Binder mutations against a CtsR family regulator

The target is a CtsR family transcriptional regulator from Eubacteriales.

Target sequence: MNITDMIAETIQQLLDQEGGATRIKRNELAEELGCVPSQINYVITSRFTPEQGYIIESKRGGGGYIKIMRVKPSQRDVMMHLINSVGNTLDEHSARIILQNLCCDKLLTQKEAKIIMSAISENTYKNLVPVEYRPRVRARLFKTMLLNAMD

Starting minibinder: DLSEETQKNLLRYRYTYLIKHWTSIVEKFQAGLDAGDDEEEDLFFINWGKDKVKFYQKELKKLD

This is the structural model for those sequences.
């Protein structure tokens, strides 16, 4: 096991022991692990980033430590983001993929996804909604149904 | 396959989210630098965070 992996495992253990947030004094951790503080910085910036679900804060006041926190966005925040990110149009294939991902992440039940999918499928609009309007109707229904599924 | 418009909207959310959080990281380390903490270390994180903000701002602009 190389030093970089050892640093990362140590930080993960601290996060686990402290409920998903920990404070690290880099000089103390580096001394304990037999490395230099820049190696701690490298691990933090490569493995504990917002892209990977972490928030990093510096907190000073004579201590010189970094706070690392795991972030789990709430189900509501994810759903509101999806609703806002679906523009004014939506095709059936994209809607299906979004619903599948929501089911995999357990943000929707399978039953909720089937109900939404049935309301926005091309087959439902056949002979009722002109083809040129379907993407806009689908987008509006999709957003409205997702909003209600949160409640 | 996702439509091009849907892919762009999902990426806009992700890049906006990342810009927000990388900016927060820069601001927190800048506050530490202004408080007289370890200048070299704070500058390391500030510079890296600024590079990340610039990167995602450029990617976000490509979606317009």
């Amino acid at each position: 096991m190389n030093i970089t992996d050892m640093i990362a495992e140590t930080i993960q253990q601290l996060l686990d022991q402290e409920g998903g947030a920990t404070r690290i004094k880099r000089n103390e951790l580096a001394e304990e692990l037999g490395c230099v503080p820049s190696q701690i910085n490298y691990v933090i910036t490569s493995r504990f980033t917002p892209e990977q679900g972490y928030i990093i804060e510096s907190k000073r006041g004579g201590g010189g430590y970094i706070k690392i926190m795991r972030v789990k966005p709430s189900q509501r925040d994810v759903m509101m983001h999806l609703i806002n990110s679906v523009g004014n149009t939506l095709d059936e294939h994209s809607a299906r993929i979004i619903l599948q991902n929501l089911c995999c992440d357990k943000l929707l039940t399978q039953k909720e996804a089937k109900i939404i999918m049935s309301a926005i499928s091309e087959n439902t609009y056949k002979n009722l909604v002109p083809v040129e309007y379907r993407p806009r109707v689908r987008a509006r229904l999709f957003k409205t149904m997702l909003l209600n599924a949160m409640d | 396959d996702l439509s091009e418009e849907t892919q762009k909207n999902l990426l806009r959310y992700r890049y906006t989210y990342l810009i927000k959080h990388w900016t927060s990281i820069v601001e927190k380390f800048q506050a530490g630098l202004d408080a007289g903490d370890d200048e070299e270390e704070d500058l390391f994180f500030i510079n890296w965070g600024k590079d990340k903000v610039k990167f995602y701002q450029k990617e976000l602009k490509k979606l317009d």

All structures and outcomes here are computed predictions, not laboratory measurements.

Step 1. Ser24, in the binder's first helix, makes no lasting contact with the target. Does the S24Y variant hold on as well as the starting design?

Result: Yes, and it is predicted to hold even better. Tyr24 rests against the target's Ile55, so the ring probably covers a hydrophobic surface that serine cannot reach. S24Y is kept.

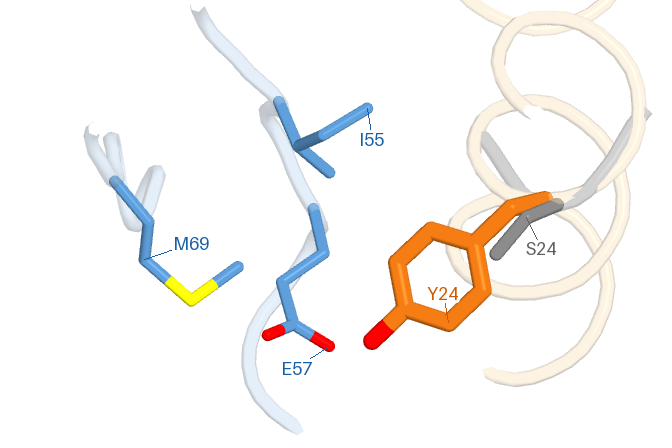
S24Y with target Ile55, Glu57 and Met69, the earlier binder overlaid on the new pose (old side chain gray, new orange, target residues blue). These views use one predicted model apiece and draw its polar contacts as dashes; a bond that most other predictions lack is treated as absent in the text.

Step 2. Trp22, in the binder's first helix, touches target Thr49, Pro50 and Glu51 and hydrogen-bonds to Glu51. Is W22Y worth pursuing?

Result: Yes, it is predicted to bind far better. Tyr22 gives up only Thr49, while binder Ala35, Asp38 and Phe45 gain contacts with target Arg60, Arg26 and Thr45, respectively. The smaller ring may let the whole binder settle more snugly. W22Y joins S24Y in the best design so far.

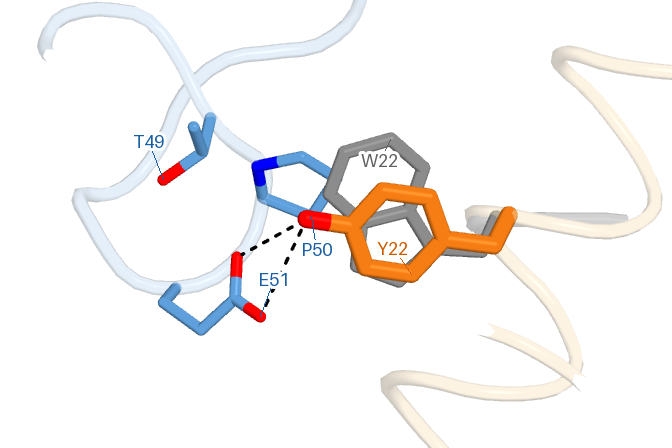
W22Y with target Thr49, Pro50 and Glu51, the earlier binder overlaid on the new pose.

Step 3. Asp42, in the binder's second helix, hydrogen-bonds to target Ser58 and forms a salt bridge with target Arg60. If D42N were made, would binding suffer?

Result: Yes, predicted binding would suffer badly. Asn42 holds neither partner, and the binder sits differently. Asparagine is about the same size but neutral, which suggests that the negative charge matters.

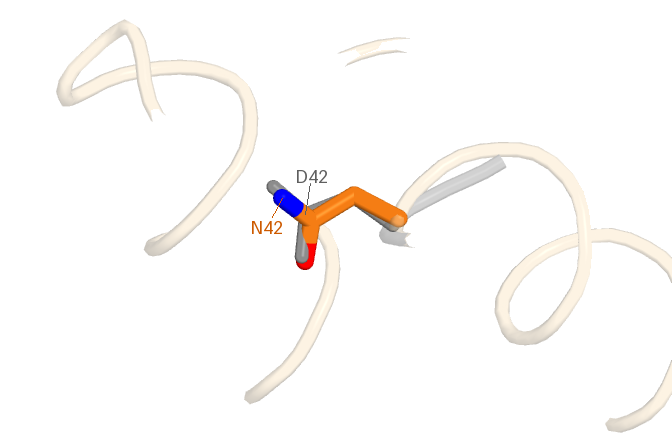
D42N, with the earlier binder overlaid on the new pose and no target residue drawn.

Step 4. His21, in the binder's first helix, lies against target Pro50 and Ile55. What happens to binding if we go with H21I?

Result: Nothing really; the prediction is roughly unchanged. Ile21 touches the same residues, so histidine's polar ring seems dispensable. Binder Trp48 leaves target Thr49 at no apparent cost. The mutation is not kept.

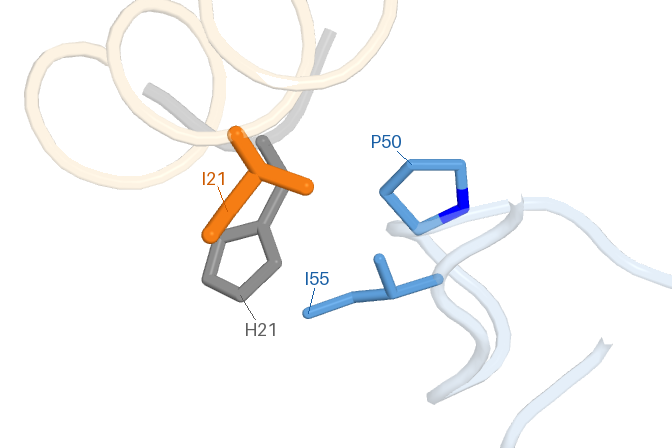
H21I with target Pro50 and Ile55.

Step 5. D42Q puts glutamine in place of binder Asp42, the partner of target Ser58 and Arg60. Does this variant hold on more tightly?

Result: Seemingly not; its modelled grip loosens sharply. Gln42 finds no stable partner, and the binder adopts another pose. A longer neutral amide apparently cannot replace the carboxylate either.

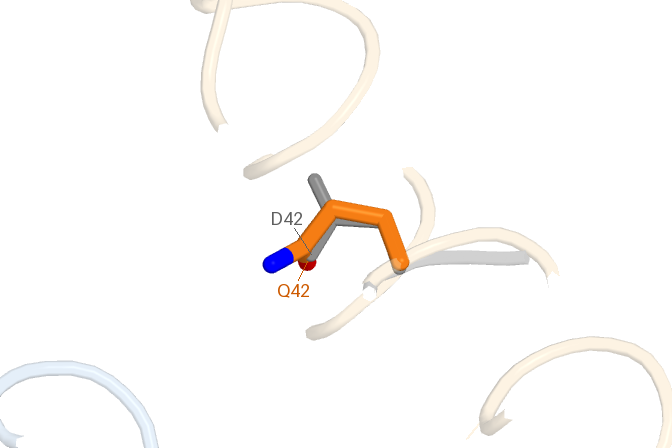
D42Q, with the earlier binder overlaid on the new pose and no target residue drawn.

Step 6. Ser3, in the binder's opening loop, has no consistent target contact. Does the S3D variant still hold on as well as before?

Result: Yes, just as well in the prediction. Asp3 does not engage the target either, which probably explains why its charge makes little difference. Serine stays.

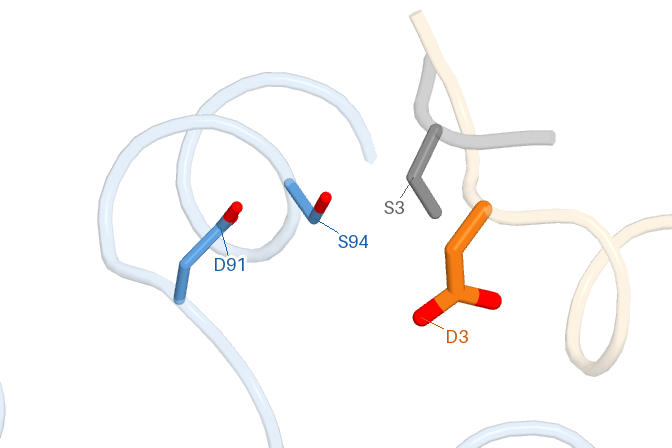
S3D with target Asp91 and Ser94.

Step 7. Ile25, in the binder's first helix, sits against target Pro50. Is the I25F variant worth pursuing?

Result: No, it is predicted to bind far worse. Phe25 meets target Ile56 instead. Despite new hydrogen bonds elsewhere, binder Phe29 and Glu41 come off target Ile66, and binder Asp38 loses its salt bridge to target Arg26. The ring may be too bulky to leave the surrounding fit intact.

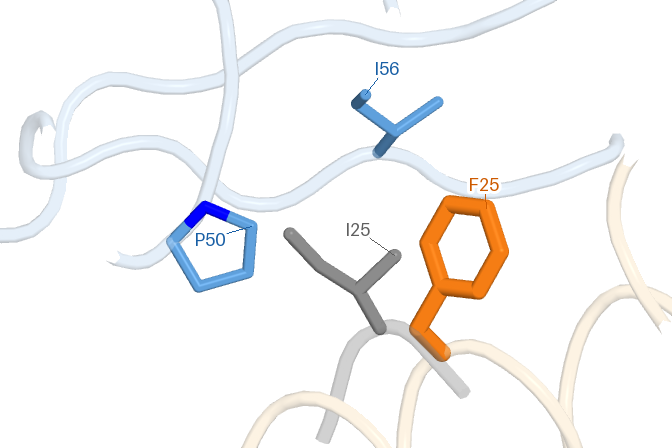
I25F with target Pro50 and Ile56.

Step 8. Phe45, in the binder's second helix, nestles among target Asn41, Ile44, Thr45 and Ile66. Would binding suffer with F45N?

Result: Yes, predicted binding would suffer greatly. The variant cannot be placed reliably on the target, so its contacts are unknown. A small polar amide is probably a poor filler for this partly hydrophobic patch.

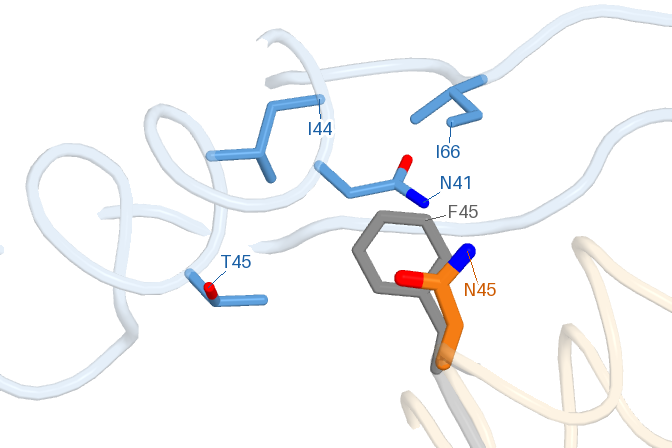
F45N with target Asn41, Ile44, Thr45 and Ile66, the variant overlaid on the earlier design's pose.

Step 9. In the best design so far, Leu2 of the binder's opening loop has no regular target partner. What happens if we go with L2E?

Result: Very little; computed binding is about the same. Glu2 also stays free, suggesting that this loop tolerates very different side chains. Leucine stays.

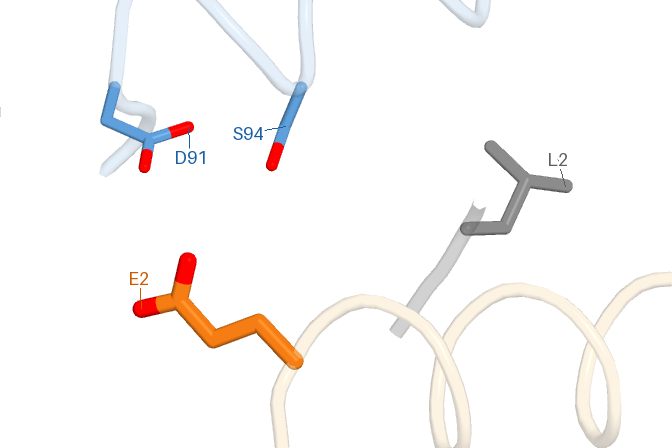
L2E with target Asp91 and Ser94, the earlier binder overlaid on the new pose.

Step 10. D42P swaps binder Asp42, with its links to target Ser58 and Arg60, for proline. Does the variant hold on more tightly?

Result: Seemingly not; its predicted grip loosens. Pro42 makes neither link, and the salt bridge from binder Asp38 to target Arg26 goes too. The missing charge is again the likely cause, though the contacts do not explain why proline costs less than the amides.

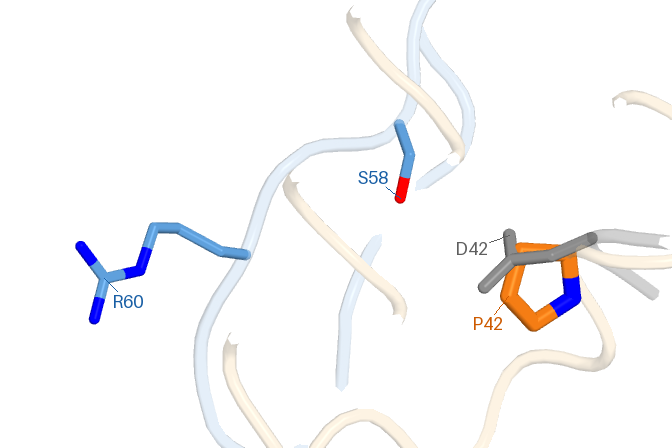
D42P with target Ser58 and Arg60.

Step 11. I25K puts lysine where binder Ile25 touches target Pro50. Does the variant still hold on as well as before?

Result: No, it is expected to hold far less well, and no trustworthy pose emerges. A long, charged side chain probably suits this nonpolar spot poorly. Together with I25F, this suggests a need for a hydrophobic residue of moderate size.

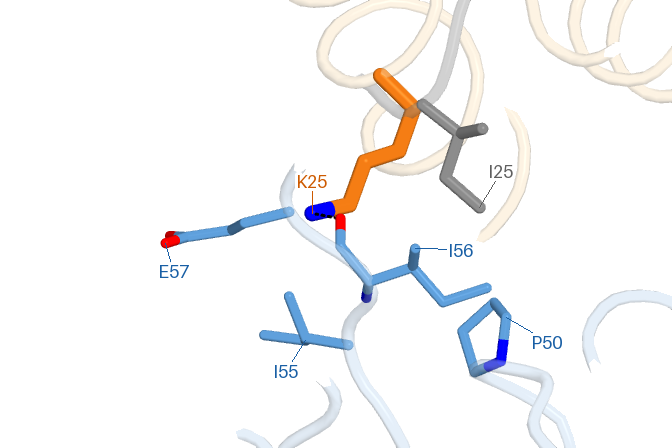
I25K with target Pro50, Ile55, Ile56 and Glu57.

Step 12. Lys52, in the binder's second helix, only grazes target Glu51. Is K52I worth pursuing?

Result: No, its computed binding is far worse. Ile52 makes no lasting contact, binder Trp48 leaves target Thr49, and binder Tyr56 stops leaning on Glu51. Losing a positive charge near that glutamate may contribute, but the contacts alone do not explain so large a drop.

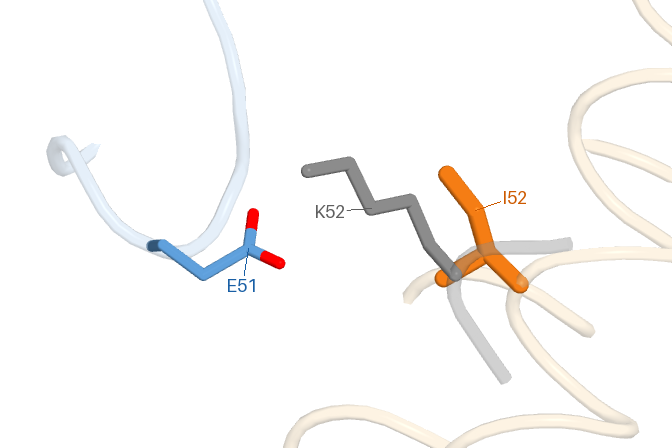
K52I with target Glu51.

Step 13. H21S shortens binder His21, which touches target Pro50 and Ile55. Would binding suffer?

Result: No, predicted binding would actually improve. Ser21 touches only Pro50, and binder Trp48 loses target Thr49, so no new contact explains the gain. Since isoleucine here changes little, a small side chain may relieve crowding. H21S is carried forward with W22Y and S24Y.

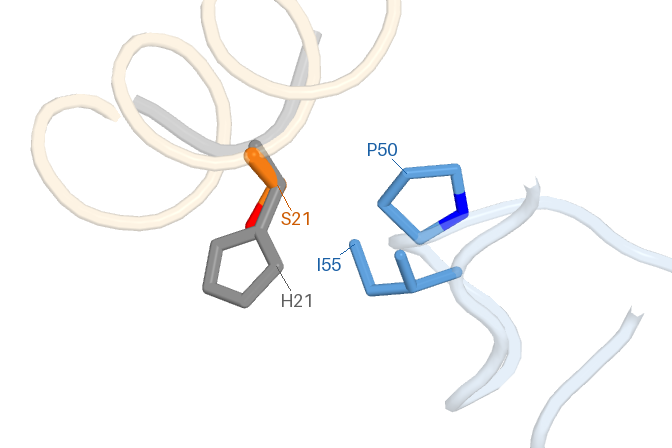
H21S with target Pro50 and Ile55.

Step 14. Phe29, in the binder's first helix, covers target strand residues Ile56, Glu57, Ser58 and Ile66. What happens to binding with F29L?

Result: It is predicted to get weaker. Leu29 reaches only Ser58. Binder Trp48 regains target Thr49, but binder Asp38 and Glu41 lose target Arg26 and Ile66, respectively. Leucine seems too small to span this surface.

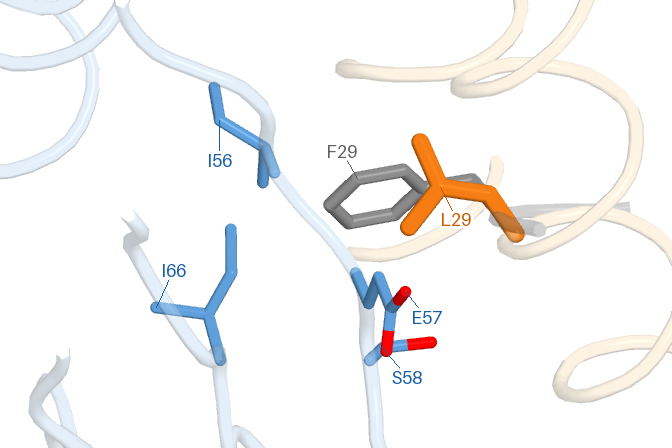
F29L with target Ile56, Glu57, Ser58 and Ile66.

Step 15. Tyr56, in the binder's second helix, leans on target Glu51 and hydrogen-bonds to it. Does the Y56H variant hold on more tightly?

Result: Seemingly not; its modelled grip stays similar. His56 merely brushes Glu51, which suggests that the tyrosine's hydrogen bond adds little. The mutation is not kept.

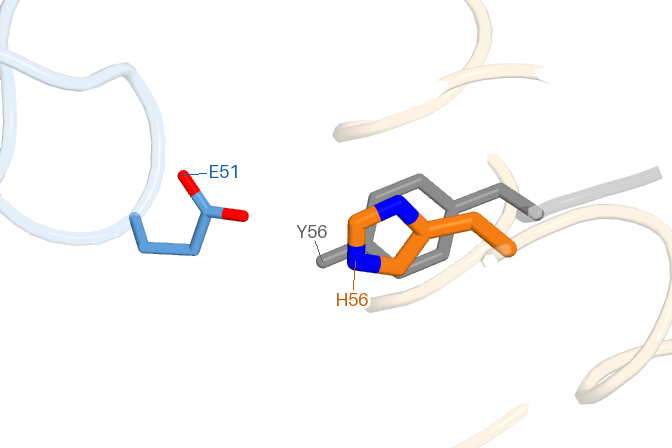
Y56H with target Glu51.

Step 16. Asn9, early in the binder's first helix, touches target Ser85. Does the N9Y variant still hold on as well as before?

Result: Yes, it is predicted to hold about as well. The binder shifts, bringing Tyr9 onto target Leu147 and moving binder Tyr13 from target His81 to Arg76 and Met80. The traded contacts may be of similar value. Asparagine stays.

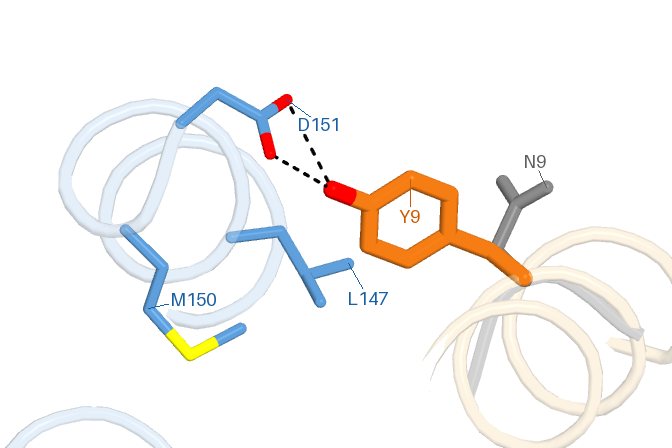
N9Y with target Leu147, Met150 and Asp151, the earlier binder overlaid on the new pose.

Step 17. In the best design so far, binder Leu2 now rests on target Ile97. Is L2Y worth pursuing?

Result: Not for binding, which is predicted to be about unchanged. The pose shifts and Tyr2 meets target Lys143, while binder Asp37 and Asp38 lose target Arg60 and Arg26, respectively. As with L2E, this position seems to matter little, and leucine stays.

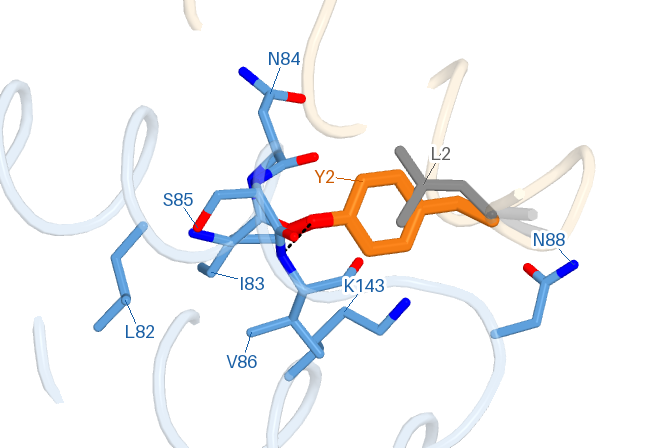
L2Y with nearby target residues including Leu82, Ser85 and Lys143, the earlier binder overlaid on the new pose.

Step 18. Trp48, in the binder's second helix, lies across target Thr45 and Ile56. If W48E were made, would binding suffer?

Result: Yes, binding would be expected to suffer. Glu48 only skims Thr45. Binder Leu10 gains target Leu82, but binder Asp38, Glu41 and Asp42 lose links to target Arg26, Ile66 and Ser58, respectively. The broad ring probably steadies this helix against a nonpolar surface as glutamate cannot.

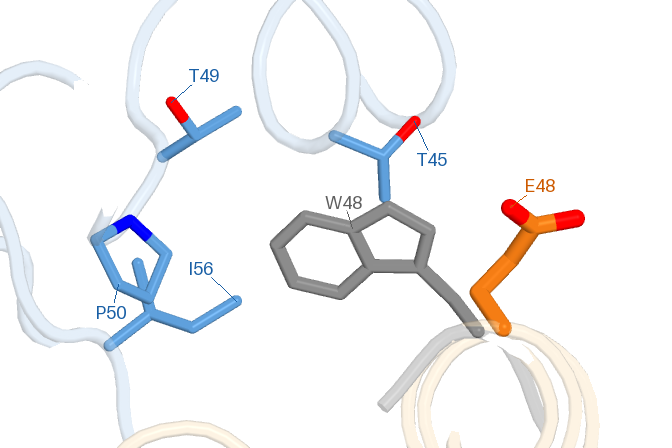
W48E with target Thr45, Thr49, Pro50 and Ile56.

The best design overall carries H21S, W22Y and S24Y. It is predicted to bind far better than the start, with a confidently modelled interface.

Final sequence: DLSEETQKNLLRYRYTYLIKSYTYIVEKFQAGLDAGDDEEEDLFFINWGKDKVKFYQKELKKLD

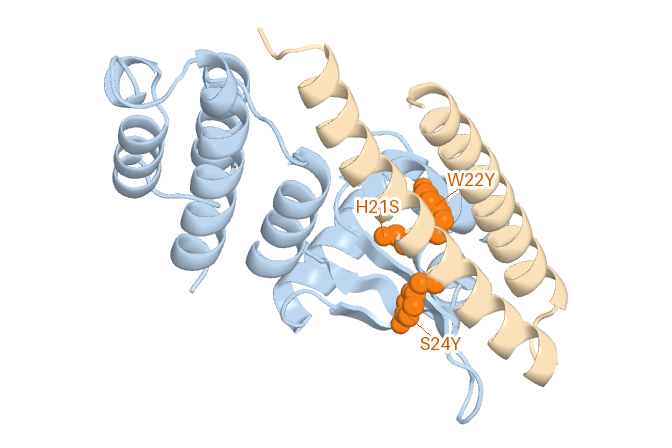
The final complex, with the target pale blue, the binder pale orange and the side chains that differ from the start as orange spheres.

What does this target want from a binder? The predictions favor an aromatic core of binder Phe29, Phe45 and Trp48 over the target surface around Ile44, Thr45, Ile56 and Ile66. Beside it they favor aspartate at binder position 42, paired with target Ser58 and Arg60. Around target Pro50, Glu51 and Ile55, size appears decisive: the binder does best with a small serine at 21, tyrosine rather than tryptophan at 22, a tyrosine ring at 24 and a medium-sized hydrophobic isoleucine at 25. Binder Lys52 is also worth keeping, though the reason is uncertain.

The predictions disfavor removing the binder's charge at 42, putting a bulky ring or a lysine at 25, and replacing the core rings with smaller or polar side chains. The mutations tried at binder positions 2, 3, 9 and 56 make little predicted difference.